Substitutions in a minibinder against Salmonella typhi MarR

The binder covers a largely helical surface of MarR, the multiple antibiotic resistance protein of Salmonella typhi, where cysteines and nonpolar side chains lie among charged and polar ones. Every structure and binding outcome described here is computed, and none is measured.

Target sequence: MKSTSDLFNEIIPLGRLIYMVNQKKDRLLNNYLSPLDITATQFKVLCSIRCAGCITPVELKKVLSVDLGALTRMLDRLLCKGWIERLPNPNDKRGVLVKLTPDGAAICEQCHQRPGQDLHQELTKNLTADEVATLEYLLKKILP

Starting minibinder, 63 residues: DARAKLLLLARHFADHPEIAAAAEEAIRRIDDGDADDPERLLQRVVRLALEETGDPYVFFLFS

Predicted starting complex, target first:
Amino acid sequence: MKSTSDLFNEIIPLGRLIYMVNQKKDRLLNNYLSPLDITATQFKVLCSIRCAGCITPVELKKVLSVDLGALTRMLDRLLCKGWIERLPNPNDKRGVLVKLTPDGAAICEQCHQRPGQDLHQELTKNLTADEVATLEYLLKKILP
Amino acid sequence: DARAKLLLLARHFADHPEIAAAAEEAIRRIDDGDADDPERLLQRVVRLALEETGDPYVFFLFS
């Protein structure tokens, strides 16, 4: 008689498994981030701004592939938290640039270092070190 | 959109000429219509950046 795990593996195509593992990764990340009062989506926004230095909301919308209204609400929330600030856009007097405040940069760094270690450990807890190494190798081969 | 993400990579890695040049070349190919799949060009630059720097922000930025 096949175990529930065996049936699961036989009927779930690889692409679906990858999607499900990614969803698990996101749930674990949100669980870690919630005591820090930041969501995974907010963290992605902060990381995007950090990489740019400063950036217009229109450019940021393109990077994140989100609705502009949704992005505006997220930016307002991050502004209220004191993690971003708005600057006049020297090339467009009607527009603004956003950049991280020192607090925003610090929270971005804290979230990156801590979730990476805890996420790695929890995500791979049922795998041996050799299995983790093999999985990482195989995933890198898929990413040409 | 892949072009926007490549532009961000070029800015972020401005101090890393090899990565910046790869991102800029990918952008040029997209703009010239030489690219069948801009997402594939993006993923190749992302892989290069991770291999050369190990910068984990790249994963979160493009996940």
């Amino acid at each position: 008689m096949k175990s529930t795990s065996d049936l699961f593996n036989e009927i779930i195509p690889l692409g679906r498994l990858i999607y499900m593992v990614n969803q698990k990764k996101d749930r674990l990340l949100n669980n870690y981030l919630s005591p820090l009062d930041i969501t995974a989506t907010q963290f992605k926004v902060l990381c995007s701004i950090r990489c740019a230095g400063c950036i217009t909301p229109v450019e940021l919308k393109k990077v994140l592939s989100v609705d502009l209204g949704a992005l505006t609400r997220m930016l307002d929330r991050l502004l209220c938290k004191g993690w971003i600030e708005r600057l006049p856009n020297p090339n467009d007097k009607r527009g603004v640039l956003v950049k991280l405040t020192p607090d925003g940069a610090a929270i971005c760094e804290q979230c990156h270092q801590r979730p990476g270690q805890d996420l790695h450990q929890e995500l791979t807890k049922n795998l041996t070190a050799d299995e983790v190494a093999t999985l990482e190798y195989l995933l890198k081969k898929i990413l040409p | 959109d892949a072009r926007a993400k490549l532009l961000l990579l070029a800015r972020h890695f401005a101090d890393h000429p090899e990565i910046a040049a790869a991102a800029e070349e990918a952008i040029r190919r997209i703009d010239d219509g030489d690219a069948d799949d801009p997402e594939r060009l993006l993923q190749r630059v992302v892989r290069l950046a991770l291999e050369e720097t190990g910068d984990p922000y790249v994963f979160f930025l493009f996940s």

At the start, binder helix 1 lies against target Cys51, Ala52 and Val63, while helix 4 covers target Phe43, Cys47, Arg50, Cys108 and His112. Each mutant is made from, and compared with, the best design so far, called the template.

What does H12Y do in helix 1?

Result: The ranking is essentially unchanged. Tyrosine rests on target Cys51 as histidine did, so either ring seems to serve. The starting design remains the template.

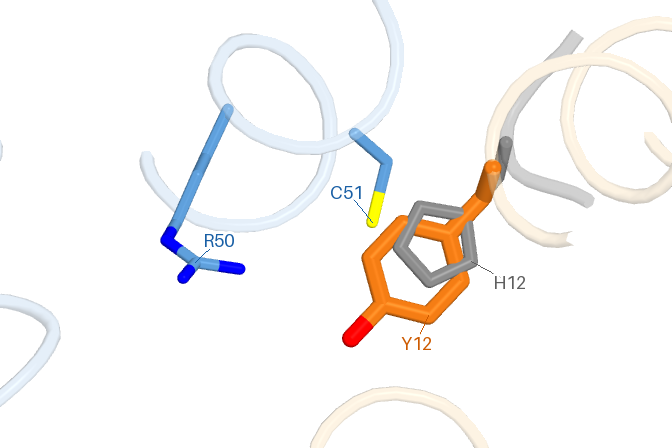
H12Y beside target Arg50 and Cys51, with the old side chain gray, the new one orange and target residues blue. Here and below, any dashes link polar atoms that lie close in one sampled model; only those that persist from model to model count as bonds in the text.

How does L8V, also in helix 1, fare?

Result: Predicted affinity rises slightly, and this mutant becomes the template. Valine keeps leucine's contacts with target Cys51 and Ala52 but gives up Ser48 and Val63. Binder His12 gains a hydrogen bond to the backbone of target Cys51, perhaps because the shorter side chain lets the helix settle differently.

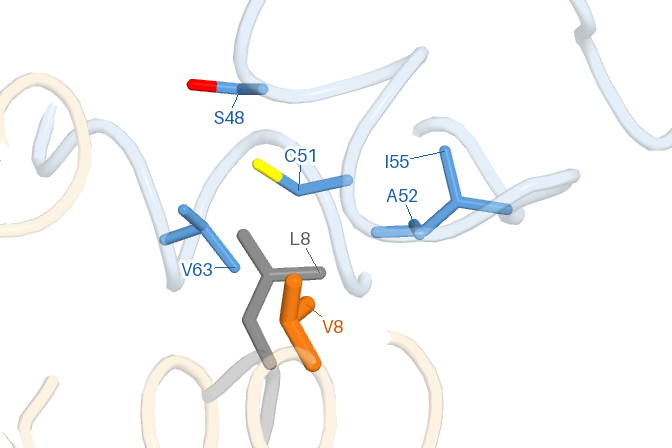
L8V among target Ser48, Cys51, Ala52, Ile55 and Val63.

What follows from H12F/Y57F/F60W, across helices 1 and 4?

Result: The mutant ranks far worse. Phenylalanine cannot make the side-chain hydrogen bonds that join binder His12 to target Cys51 and binder Tyr57 to target Glu109. Those losses may matter, but no reliable pose emerges to show the cause.

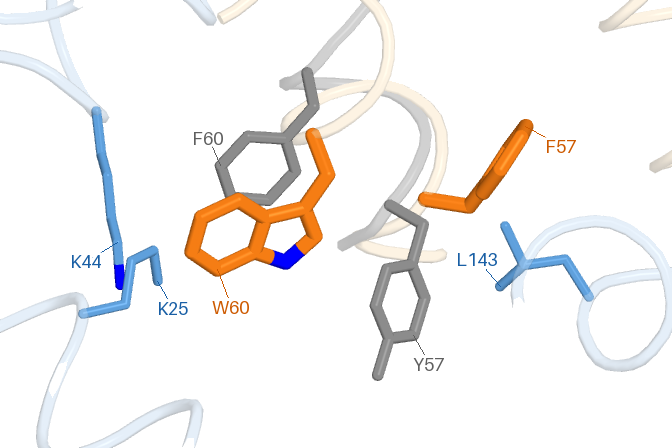
Y57F/F60W with target Lys25, Lys44 and Leu143, the old binder overlaid on the new pose.

What happens with P56Y/Y57F in helix 4?

Result: It ranks lower. Binder residue 56 moves from target His112 to Gly116. Binder Phe57 keeps tyrosine's packing and adds target His112, but loses the hydrogen bond to Glu109. Binder His12 and Ser63 also lose hydrogen bonds, which the new contacts may not repay.

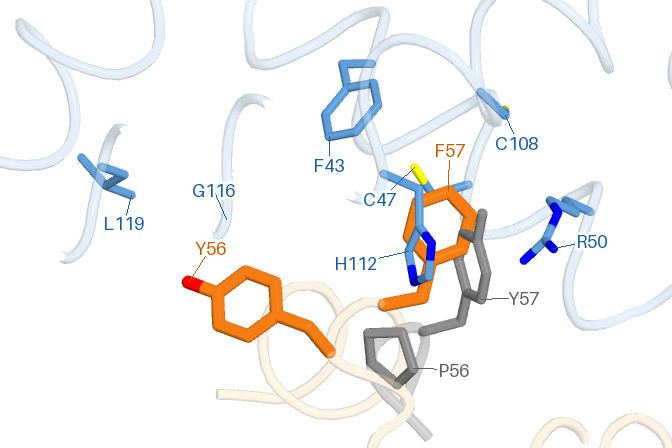
P56Y/Y57F near target Cys47, Arg50, His112 and Gly116.

How does Y57E/F60W compare with the template?

Result: The two rank about level. Binder Glu57 trades ring packing on target Cys47 and Cys108 for a salt bridge with Arg50 and a hydrogen bond to His112. The larger binder Trp60 keeps target Phe43 and Cys47 and reaches Leu29 and His112. Gains and losses appear to cancel.

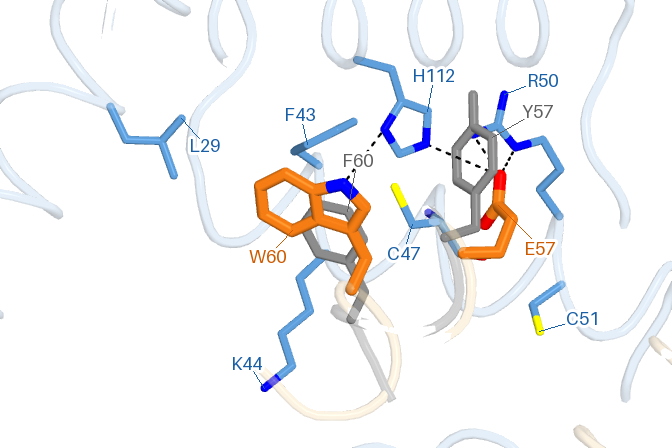
Y57E/F60W with target Leu29, Phe43, Cys47, Arg50 and His112.

What does K5M/R11M/Y57V do across helices 1 and 4?

Result: Predicted affinity falls. In the template, binder Lys5 touches target Val63, and binder Arg11 donates hydrogen bonds to the target backbone at Ala52 and Cys54. Methionine cannot replace those bonds, and valine lacks tyrosine's reach. Either could contribute, though the mutant's placement is too uncertain to tell.

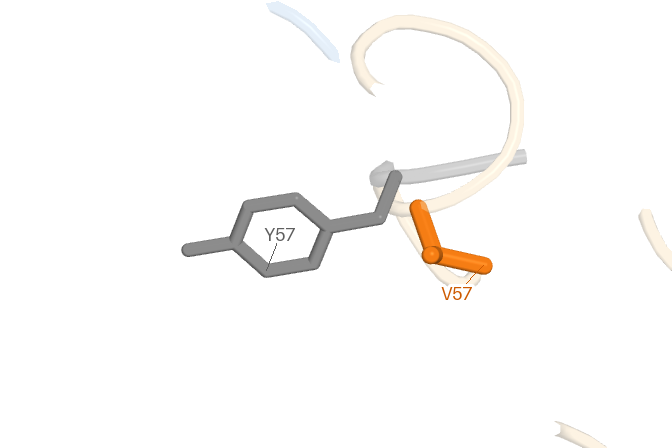
Y57V, the old binder overlaid on the new pose, with no target residue near enough to draw.

What comes of R47V/P56T/F60G, in helices 3 and 4?

Result: The ranking hardly moves. Glycine gives up the ring that lay on target Phe43 and Cys47. In possible compensation, binder Thr56 hydrogen-bonds to target His112, which proline only leaned on, and binder Val47 nestles against target Lys140 and Leu143, which arginine merely grazed.

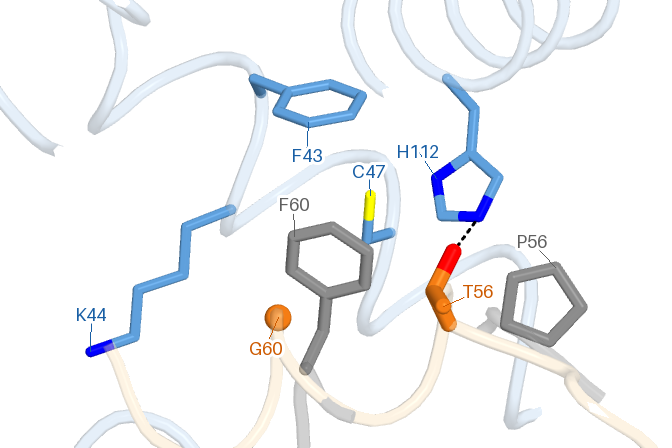
P56T/F60G near target Phe43, Lys44, Cys47 and His112.

Where does V8Y/R47F rank?

Result: Far lower, with no dependable binding pose. Binder Val8 sits against target Cys51 and Ala52, where leucine also fits but tyrosine may be too bulky. The accompanying substitution at binder position 47 leaves that inference unproven.

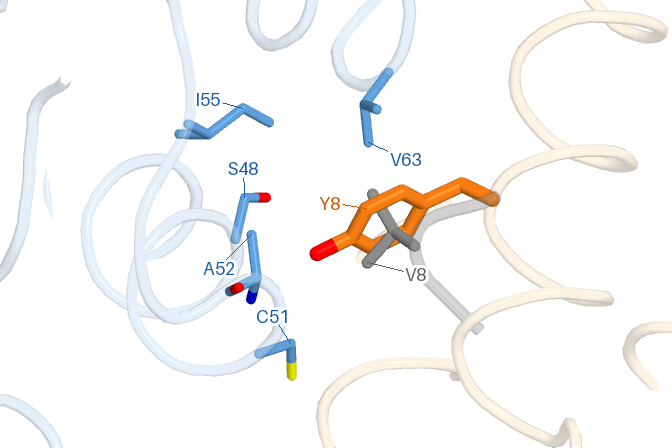
V8Y among target Ser48, Cys51, Ala52, Ile55 and Val63.

What is the effect of Y57L/F60M?

Result: Predicted affinity holds steady. Binder Leu57 still covers target Cys47 and Arg50, binder Met60 still covers target Phe43 and Cys47, and both reach target His112. Flexible nonpolar side chains can apparently stand in for these rings.

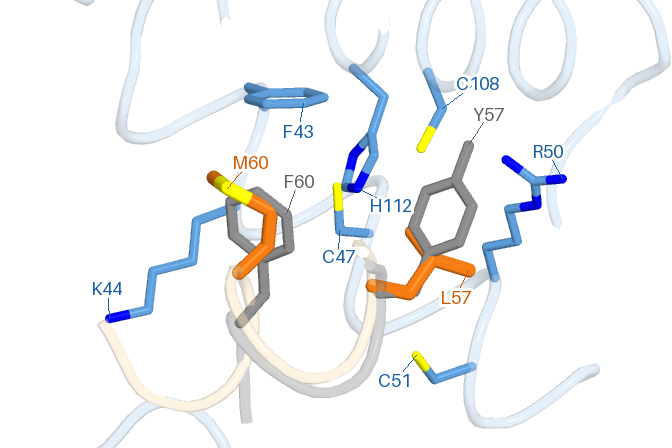
Y57L/F60M with target Phe43, Cys47, Arg50 and His112.

How does R11V/H12M/R47Y turn out?

Result: Predicted affinity falls sharply, and the binder cannot be placed with confidence. Nonpolar side chains at binder positions 11 and 12 cannot hydrogen-bond to the target backbone at Cys51, Ala52 and Cys54. That is a plausible cost, although the new ring at binder position 47 could also contribute.

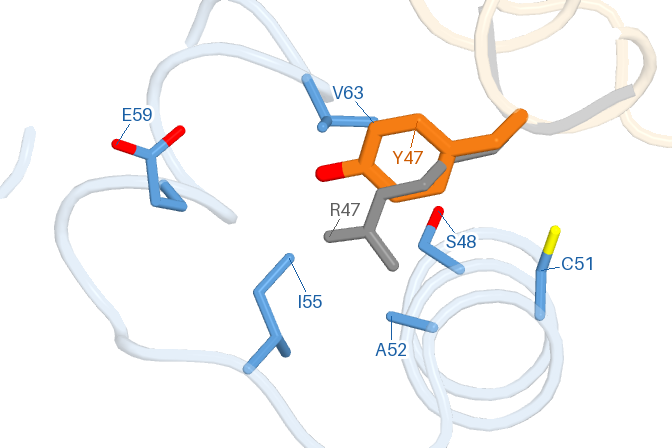
R47Y near target Cys51, Ala52, Glu59 and Val63, the old binder overlaid on the new pose.

What does F60P do on its own?

Result: It ranks about the same. Proline, which tends to disrupt helices, loses phenylalanine's hold on target Phe43 and Cys47. The pose shifts, and binder Tyr57 leaves target Cys47 and Arg50 for His112 and Gly116. The contacts do not explain why this costs so little.

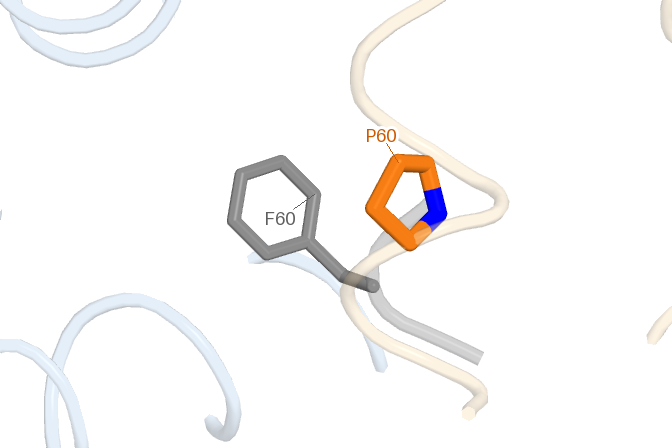
F60P, the old binder overlaid on the new pose, with no target residue within drawing range.

What happens with H12V/R47V?

Result: This mutant ranks worse. Binder Val12 touches target Ala52 but loses histidine's packing and hydrogen bond at Cys51, and binder Val8 slips off that cysteine too. Binder Val47 only brushes target Lys140. Since R47V appeared earlier in a neutral mutant, H12V is the likelier cause.

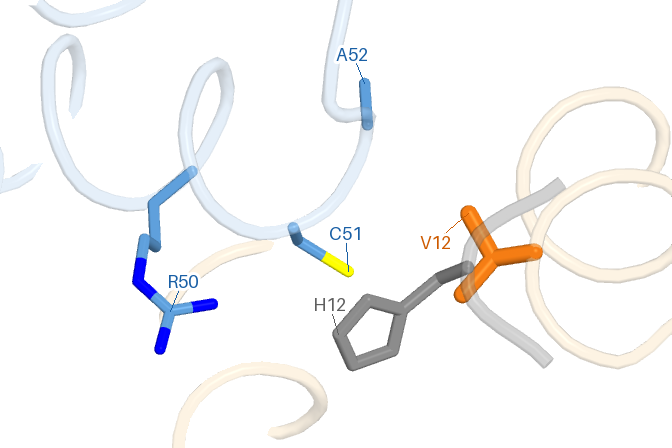
H12V beside target Arg50, Cys51 and Ala52.

How does Y57E fare alone?

Result: Predicted affinity is little changed. Glutamate again forms a salt bridge with target Arg50, while tyrosine's contacts with target Cys108 and Glu109 disappear. Charge pairing seems an even exchange for the ring.

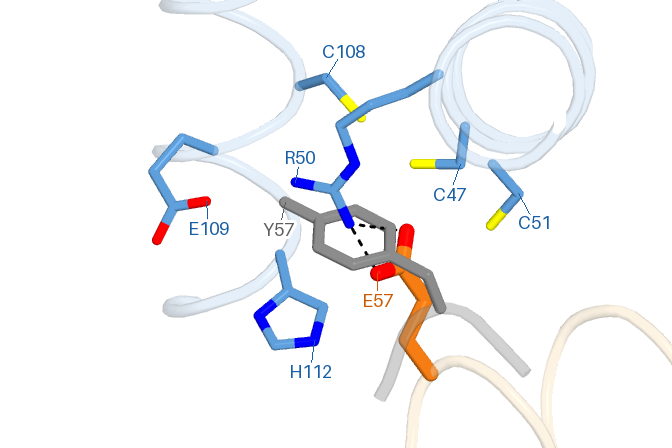
Y57E with target Cys47, Arg50, Cys108, Glu109 and His112.

What follows from A4D/R47E/S63Y, in helix 1, helix 3 and the C-terminus?

Result: It ranks far worse, and its pose is unresolved. Binder Ala4 fits against target Lys62 and Val63, where aspartate might bury a charge. Binder Ser63 had a backbone hydrogen bond to target Lys44, and R47E reverses a charge near target Lys140, so blame cannot be assigned.

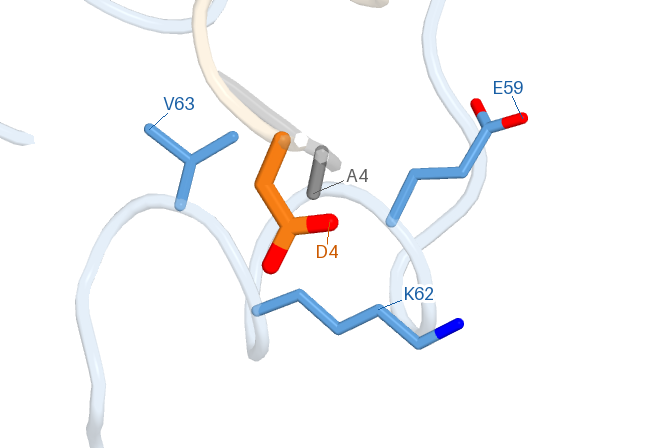
A4D near target Glu59, Lys62 and Val63.

What does P56E/F60M do?

Result: Predicted affinity rises, and both substitutions join L8V in the template. Their own contacts weaken: binder Glu56 loses proline's contact with target His112, and binder Met60 only skims target Phe43. However, binder Leu61 now meets target Lys44 and Cys47, and binder Phe62 meets target Cys51. The benefit may come from helix 4 reseating.

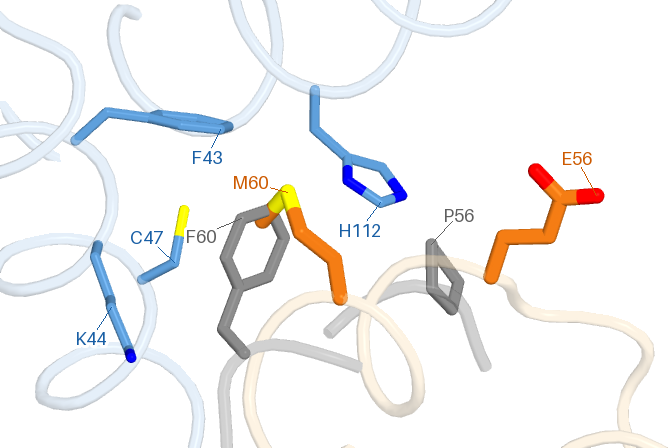
P56E/F60M with target Phe43, Lys44, Cys47 and His112.

How does F62L, near the end of helix 4, compare?

Result: The mutant ranks lower than the new template. Leucine finds no lasting partner where phenylalanine lay on target Cys51, suggesting that the ring's reach matters. Binder Leu61 also loses target Lys44.

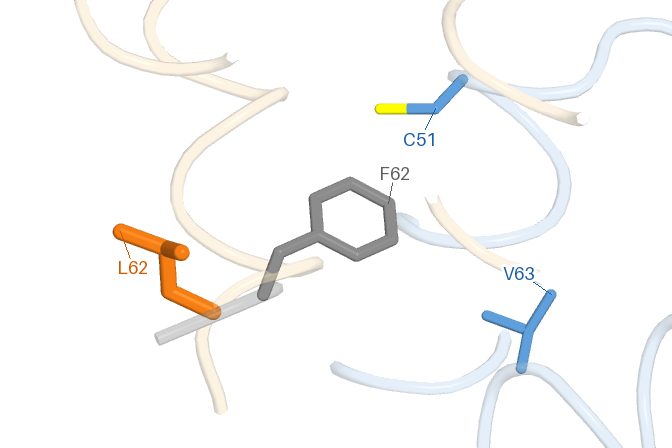
F62L beside target Cys51 and Val63.

What comes of D36P/Y57F/L61A, in a loop and helix 4?

Result: It ranks higher and becomes the template. Binder Tyr57 had been touching target Cys47 and His112, whereas phenylalanine lies against Arg50, Cys108, Glu109 and His112. Binder Ala61 keeps target Cys47 but releases Lys44, and binder residue 36 makes no stable contact before or after. Binder Glu56 gains a hydrogen bond to target His112, and binder Val58 reaches target Cys51. Alanine may make room for this arrangement, but no substitution is isolated, and Y57F also appeared in two lower-ranking mutants.

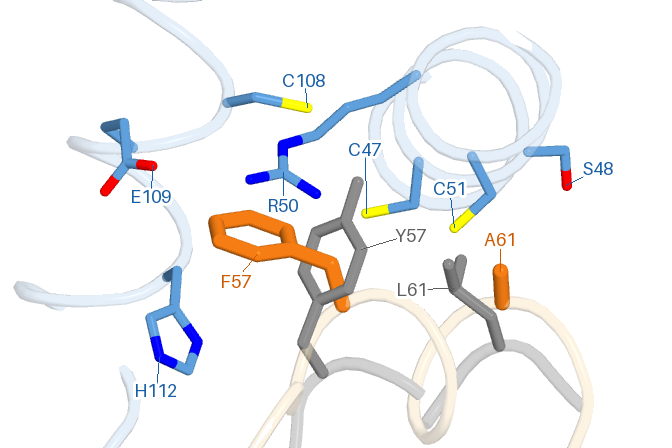
Y57F/L61A with target Cys47, Arg50, Cys108, Glu109 and His112.

The best design overall carries L8V/D36P/P56E/Y57F/F60M/L61A. It ranks far better than the start, and its interface is predicted with moderate confidence.

Final sequence: DARAKLLVLARHFADHPEIAAAAEEAIRRIDDGDAPDPERLLQRVVRLALEETGDEFVFMAFS

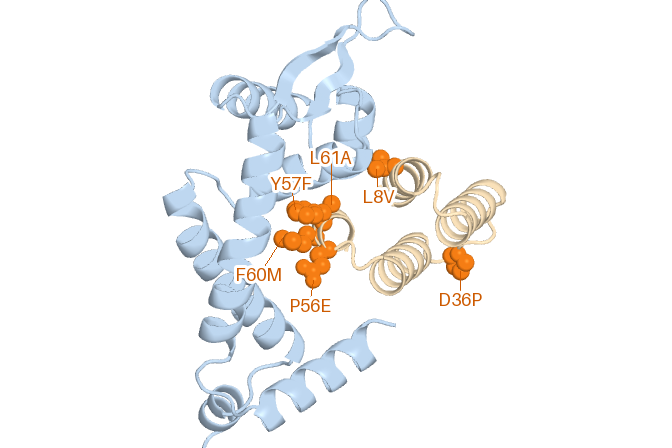
The final complex, with the target pale blue, the binder pale orange and side chains that differ from the start as orange spheres.

The predictions favor a binder that surrounds target Cys51 from helices 1 and 4. On helix 1, they favor a compact nonpolar residue at position 8 and a ring with a polar group, histidine or tyrosine, at 12. Binder Asp1, Ala4 and Lys5 cover the neighboring target patch at Lys62 and Val63.

On helix 4, the favored set is Phe62 against target Cys51, a small Ala61 against target Cys47, and Glu56, Phe57 and Met60 around target His112. Binder positions 57 and 60 accept varied side chains, whose value seems to depend on their neighbors.

The clearest thing to avoid is trading binder Phe62 for leucine. With less certainty, because these substitutions came in combinations, the predictions also disfavor a bulky ring at binder position 8, an acid at 4, and nonpolar replacements for Arg11 or His12.